User: The target is a Barstar (barnase inhibitor) domain-containing protein from Hymenobacter: MALDVYWKNYQTASKLGSIEIDTPLENLLYDFGQQVGFPVDPYGSTRLYPTQWERLIVMADSSGFPTQQLRHIQAAIPADQPQGILILEGD

The starting binder is a nanobody, numbered sequentially along its chain: QVQLVESGGGLVQAGGSLRLSCAASGYIDSVLAYGWFRQAPGKEREGVAAMFSDSPNPLYADSVKGRFTISRDKGKNTVYLQMDSLKPEDTATYYCAAYLLDSAGRLYYQWGQGTQVTVSS

Predicted structure:
């Protein structure tokens, strides 16, 4: 099972990458949801701002969750189009 | 700029406790989160605990959950790491970190100089 991450702005949508859904990721996303005040269902759909993705990276880094794929996804955000969102799609 | 100064490290026997302090100064209003990292000789620096400025919910690495507690005294601009039930594998240099955003909104870290914790068996 994978959590797919897309970039969407007013005119385009593209896939940034995917993360395997496992217990460590579920725990990370649960903790994230508690901090930001809305749940992140790894089997559903969630919208995040780029600054919230940065927060997720900080949370992962600080709790020993591997950050390589999270940082890869962040690096794939188009540098010349900062006015978009990340869409997280489970299944 | 943010300056971070750690203190409270030392030599302690296994099962003992230490409390690390991190005094923050400078433009601290922009700090997103504070964290503790550690680095043992020959190993990569690893995250231990963090606390976001806008959340009461601290974060911990699995290896320290139930043993370490991060806390913050907002009035003193100081972050603490209470370390209980210490083990020899906790031996490392411990670093305080501040998570910040630059003018482009990109995340970066400011680091302290570190404080040594040595746990003898």
């Amino acid at each position: 099972m994978a959590l797919d991450v897309y970039w969407k702005n007013y005119q385009t949508a593209s896939k940034l990458g995917s993360i395997e859904i496992d217990t460590p990721l579920e725990n990370l996303l649960y903790d994230f949801g508690q901090q930001v005040g809305f749940p992140v269902d790894p089997y559903g759909s969630t919208r995040l701002y780029p600054t919230q993705w940065e927060r997720l990276i900080v949370m992962a880094d600080s709790s020993g969750f591997p950050t390589q794929q999270l940082r890869h996804i962040q690096a794939a955000i188009p540098a010349d189009q900062p006015q978009g969102i990340l869409i997280l799609e489970g299944d | 700029q943010v300056q971070l100064v750690e203190s409270g490290g030392g030599l302690v026997q296994a099962g003992g406790s230490l409390r690390l302090s991190c005094a923050a100064s400078g433009y601290i209003d922009s700090v997103l989160a504070y964290g503790w990292f550690r680095q043992a000789p020959g190993k990569e620096r690893e995250g231990v605990a963090a606390m976001f400025s806008d959340s009461p919910n601290p974060l911990y690495a699995d290896s320290v959950k139930g043993r370490f507690t991060i806390s913050r005294d907002k009035g003193k601009n100081t972050v603490y790491l209470q370390m209980d039930s210490l083990k020899p594998e906790d031996t490392a240099t411990y670093y305080c970190a501040a998570y910040l955003l630059d003018s482009a909104g990109r995340l970066y870290y400011q680091w302290g100089q570190g404080t040594q914790v040595t746990v003898s068996s």

Where does it sit?

Expert: On a mostly helical face of the target, where hydrophobic V58 and M59 lie among charged E54, R55 and D61. Nothing is measured in a lab: the structures and all outcomes come from a prediction model's assessment of the interface.

User: What does Y99->K do in the binder's CDR3?

Expert: Predicted binding is far weaker. Tyrosine rests against target V58 and hydrogen-bonds to S62, whereas the lysine variant has no reliable pose. A flexible, charged chain is probably a poor cover for valine.

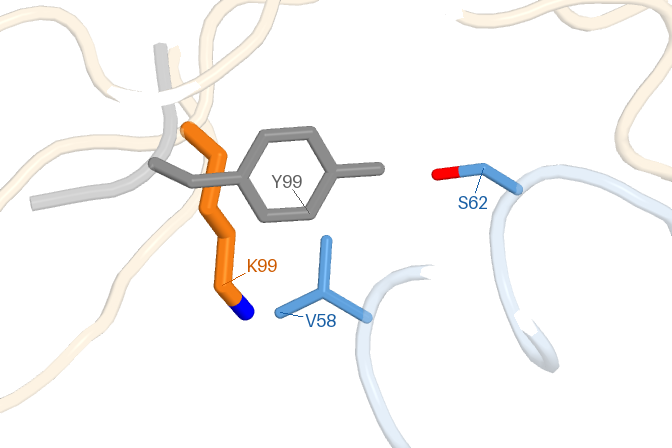
Y99->K near target V58 and S62, with the old side chain gray, the new one orange and target residues blue. In every panel, a dashed line is a polar contact in that particular model; some don't hold up in repeat predictions, and the text doesn't count them.

User: And F52->I, in CDR2?

Expert: It ranks far worse. Phenylalanine lies across target R55, V58 and M59, and with isoleucine the model cannot place the binder confidently. Hydrophobicity alone seems insufficient without the broad, flat ring.

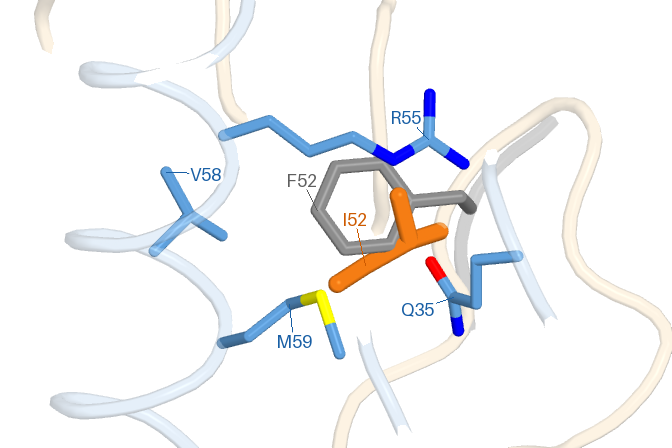
F52->I overlaid on the earlier pose, near target Q35, R55, V58 and M59.

User: What about F52->N?

Expert: This variant is far less likely to bind, by the model. Its pose is also uncertain. A small polar amide presumably cannot replace the ring's nonpolar contact with target V58 and M59.

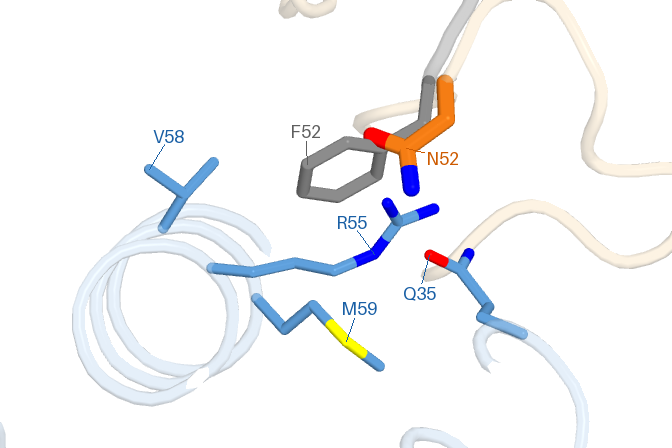
F52->N overlaid on the earlier pose, beside target Q35, R55, V58 and M59.

User: How does Y109->F in CDR3 fare?

Expert: Predicted affinity is lower. The replacement removes the hydroxyl that hydrogen-bonds to target D61, and no dependable pose emerges. That bond likely helps position the loop.

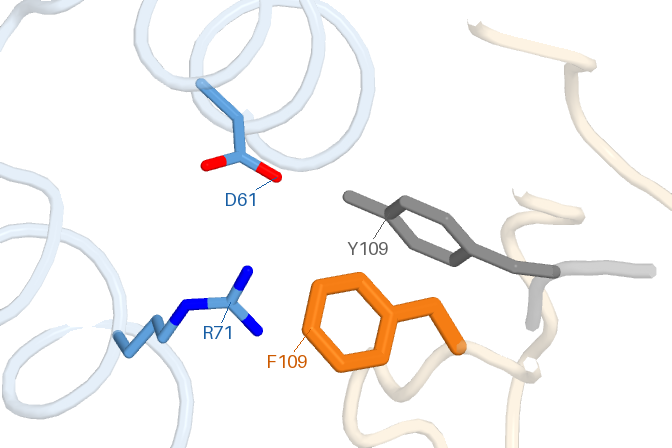
Y109->F with target D61 and R71.

User: What happens with S53->A in CDR2?

Expert: Predicted binding is far stronger, making this the best design so far. Neither serine nor alanine makes steady contact with the target, so the effect looks indirect, perhaps through loop shape. Binder A33 and L59 gain contact with target V58, and binder Y99 now hydrogen-bonds to target D61. Meanwhile binder F52, N57 and A61 give up contacts with target M59, Q35 and S63, respectively.

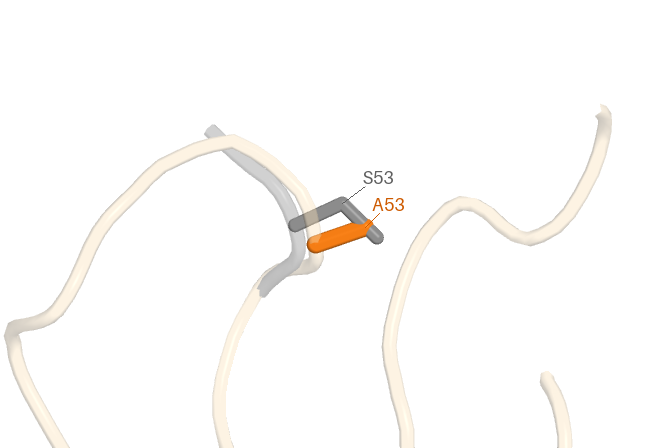
S53->A, with the old binder overlaid on the new pose and no target residue close enough to draw.

User: With A53 carried forward, what does the neighboring D54->S do?

Expert: It is computed to be strongly unfavorable. Binder D54 forms a salt bridge with target R55, while neutral serine finds no lasting partner. The missing charge pair is the likely cause, although binder L59 also leaves target V58.

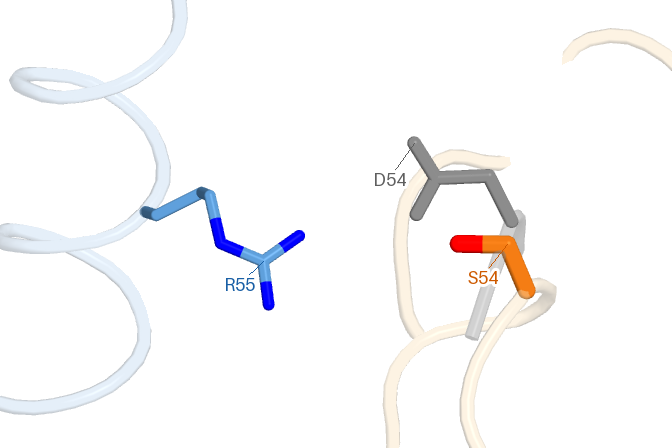
D54->S beside target R55.

User: And F52->Y?

Expert: The variant ranks far worse than the best design so far. Phenylalanine here contacts target R55 and V58, and adding a hydroxyl leaves the pose unresolved. The spot may have neither room nor a partner for that polar group.

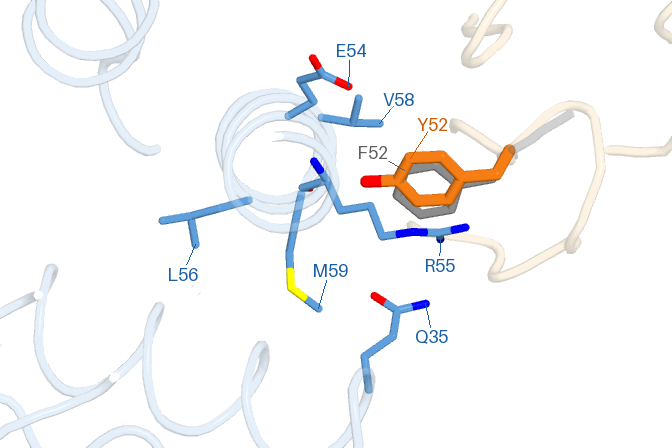
F52->Y overlaid on the earlier pose, among target Q35, E54, R55, L56, V58 and M59.

User: What about Y99->F?

Expert: Predicted affinity is much lower. The ring still meets target V58, but the hydrogen bond to target D61 goes with the hydroxyl. Binder A33 and L59 also come off target V58, suggesting that this bond helps seat the surrounding residues.

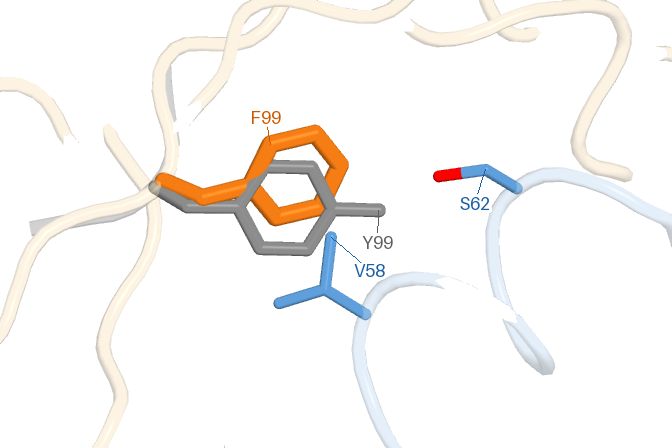
Y99->F near target V58 and S62, with the old binder overlaid on the new pose.

User: And Y99->V?

Expert: By the model, binding is far less likely. Valine touches target V58 but cannot hydrogen-bond to D61. The pose shifts, and binder L101 loses contact with target E54. Taken with lysine and phenylalanine, this suggests the position needs both ring and hydroxyl.

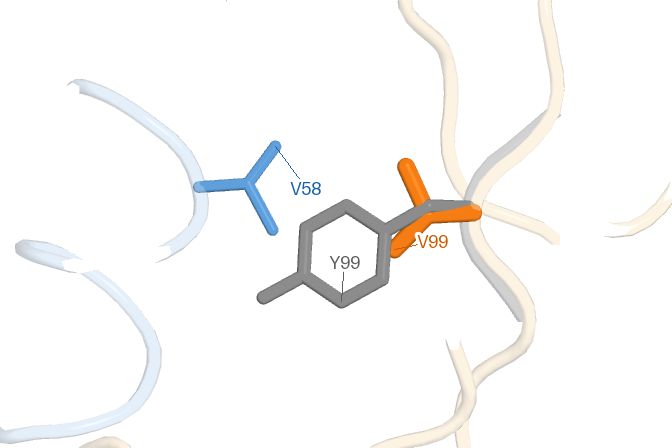
Y99->V near target V58, with the old binder overlaid on the new pose.

User: How does L107->T in CDR3 compare?

Expert: It ranks far worse. Leucine leans on target E54 while its backbone hydrogen-bonds to Q74. Threonine keeps touching E54 and trades the Q74 bond for bonds to target E54 and R71, but binder A33 and L59 lose target V58. The extra hydrogen bonds apparently do not make up for a larger nonpolar side chain.

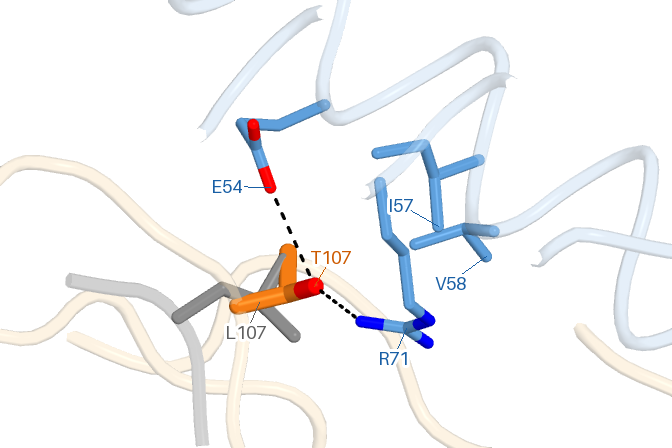
L107->T near target E54, I57, V58 and R71, with the old binder overlaid on the new pose.

User: What does L59->I do in CDR2?

Expert: Predicted binding is weaker. Leucine spans target V58 and M59, but isoleucine reaches only M59, and binder Y99 loses its bond to target D61. Branching closer to the backbone probably fits this patch less well.

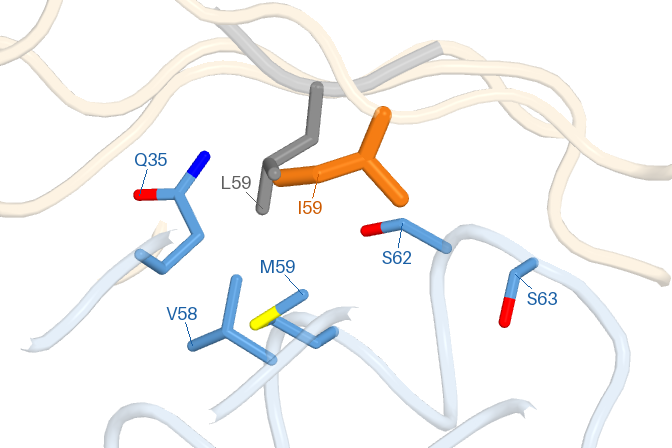
L59->I among target Q35, V58, M59, S62 and S63.

User: And R106->E in CDR3?

Expert: The replacement is computed to be very unfavorable. Arginine lies against target A75 and hydrogen-bonds to its backbone, whereas glutamate keeps only the packing. Glutamate cannot donate that bond, and its negative charge may also suit this acidic target poorly.

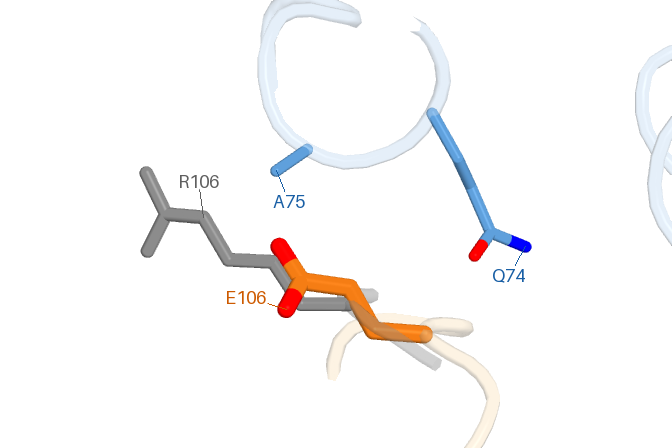
R106->E beside target Q74 and A75.

User: What about L107->I?

Expert: Predicted affinity is about unchanged, so leucine stays. Isoleucine preserves the contact with target E54 and the backbone bond to Q74, and adds contact with target I57, while binder Y109 packs less against target D61. Since isoleucine and threonine branch alike, size and nonpolar character seem to be what count here.

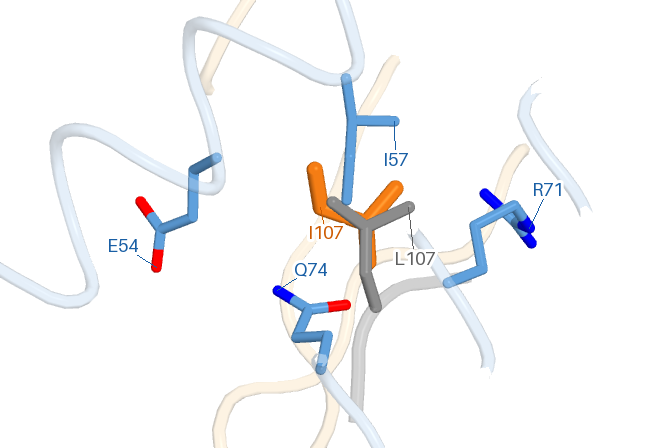
L107->I with target E54, I57, R71 and Q74.

User: How does L59->V fare?

Expert: It ranks far worse. Valine touches target M59 and S62 but misses V58, and the bond from binder Y99 to target D61 disappears. It branches like isoleucine and is smaller, which may explain the larger drop.

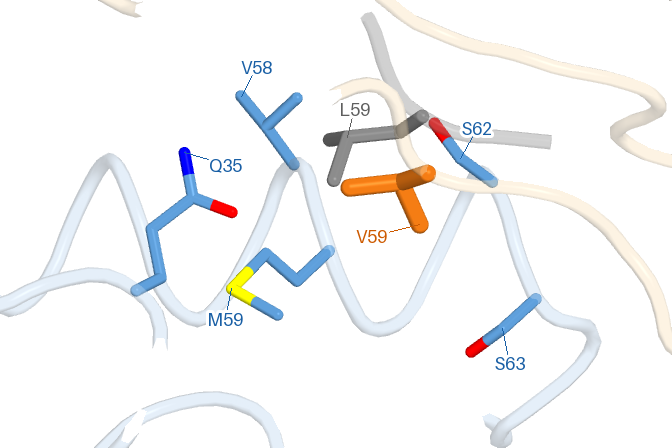
L59->V among target Q35, V58, M59, S62 and S63.

User: What happens with A104->V in CDR3?

Expert: Predicted affinity is higher, and the variant becomes the best design so far. Both side chains only graze target A79, in a loop, so the contacts do not explain the gain.

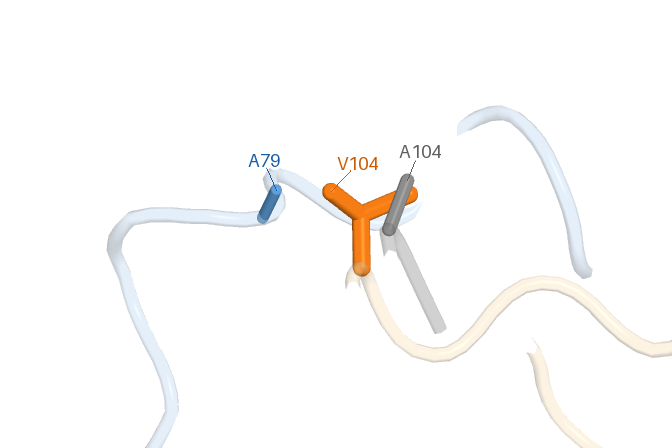
A104->V near target A79.

User: With V104 carried forward too, what does Y109->W do?

Expert: Predicted binding is much weaker. Tyrosine sits against target D61 and R71 and hydrogen-bonds to D61. Tryptophan keeps that bond but exchanges R71 for V58. Binder F37 loses target D61, binder L59 loses target V58, and binder A61 loses its backbone bond to target S62. The bulkier ring probably displaces the binder.

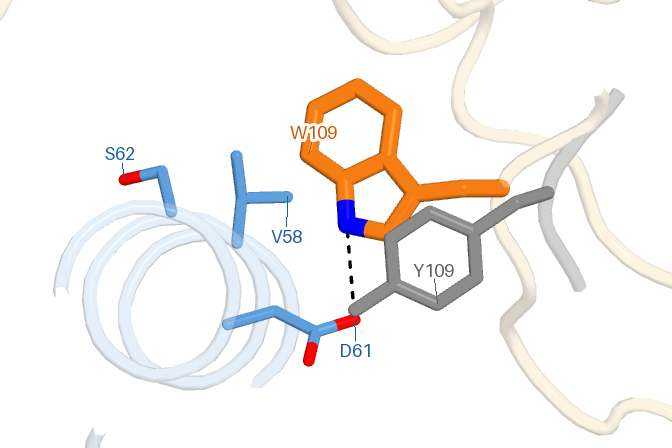
Y109->W near target V58, D61 and S62, with the old binder overlaid on the new pose.

User: Which design is best overall?

Expert: The one carrying S53->A and A104->V, which ranks far better than the start and has a confidently predicted interface: QVQLVESGGGLVQAGGSLRLSCAASGYIDSVLAYGWFRQAPGKEREGVAAMFADSPNPLYADSVKGRFTISRDKGKNTVYLQMDSLKPEDTATYYCAAYLLDSVGRLYYQWGQGTQVTVSS

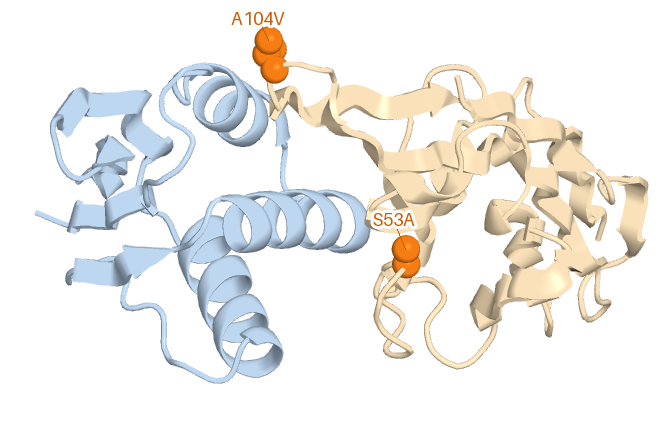
The final complex, with the target pale blue, the binder pale orange and the side chains that differ from the start as orange spheres.

User: What does this target want from a binder?

Expert: The predictions favor close nonpolar cover of target V58, supplied by binder A33, F52, L59 and Y99, with L59 also reaching target M59. Around that patch, they favor tyrosines at binder 99 and 109 to hydrogen-bond to target D61, and aspartate at binder 54 to pair with target R55. Binder 107 suits leucine or isoleucine against target E54, and binder 106 suits arginine beside target A75. Alanine at binder 53 and valine at 104 help despite little or no direct contact.

By the same predictions, avoid stripping either tyrosine's hydroxyl, enlarging Y109 to tryptophan, neutralizing D54, making 106 acidic or making 107 small and polar. Even similar side chains fare poorly in place of binder F52 and L59, where exact shape appears to matter.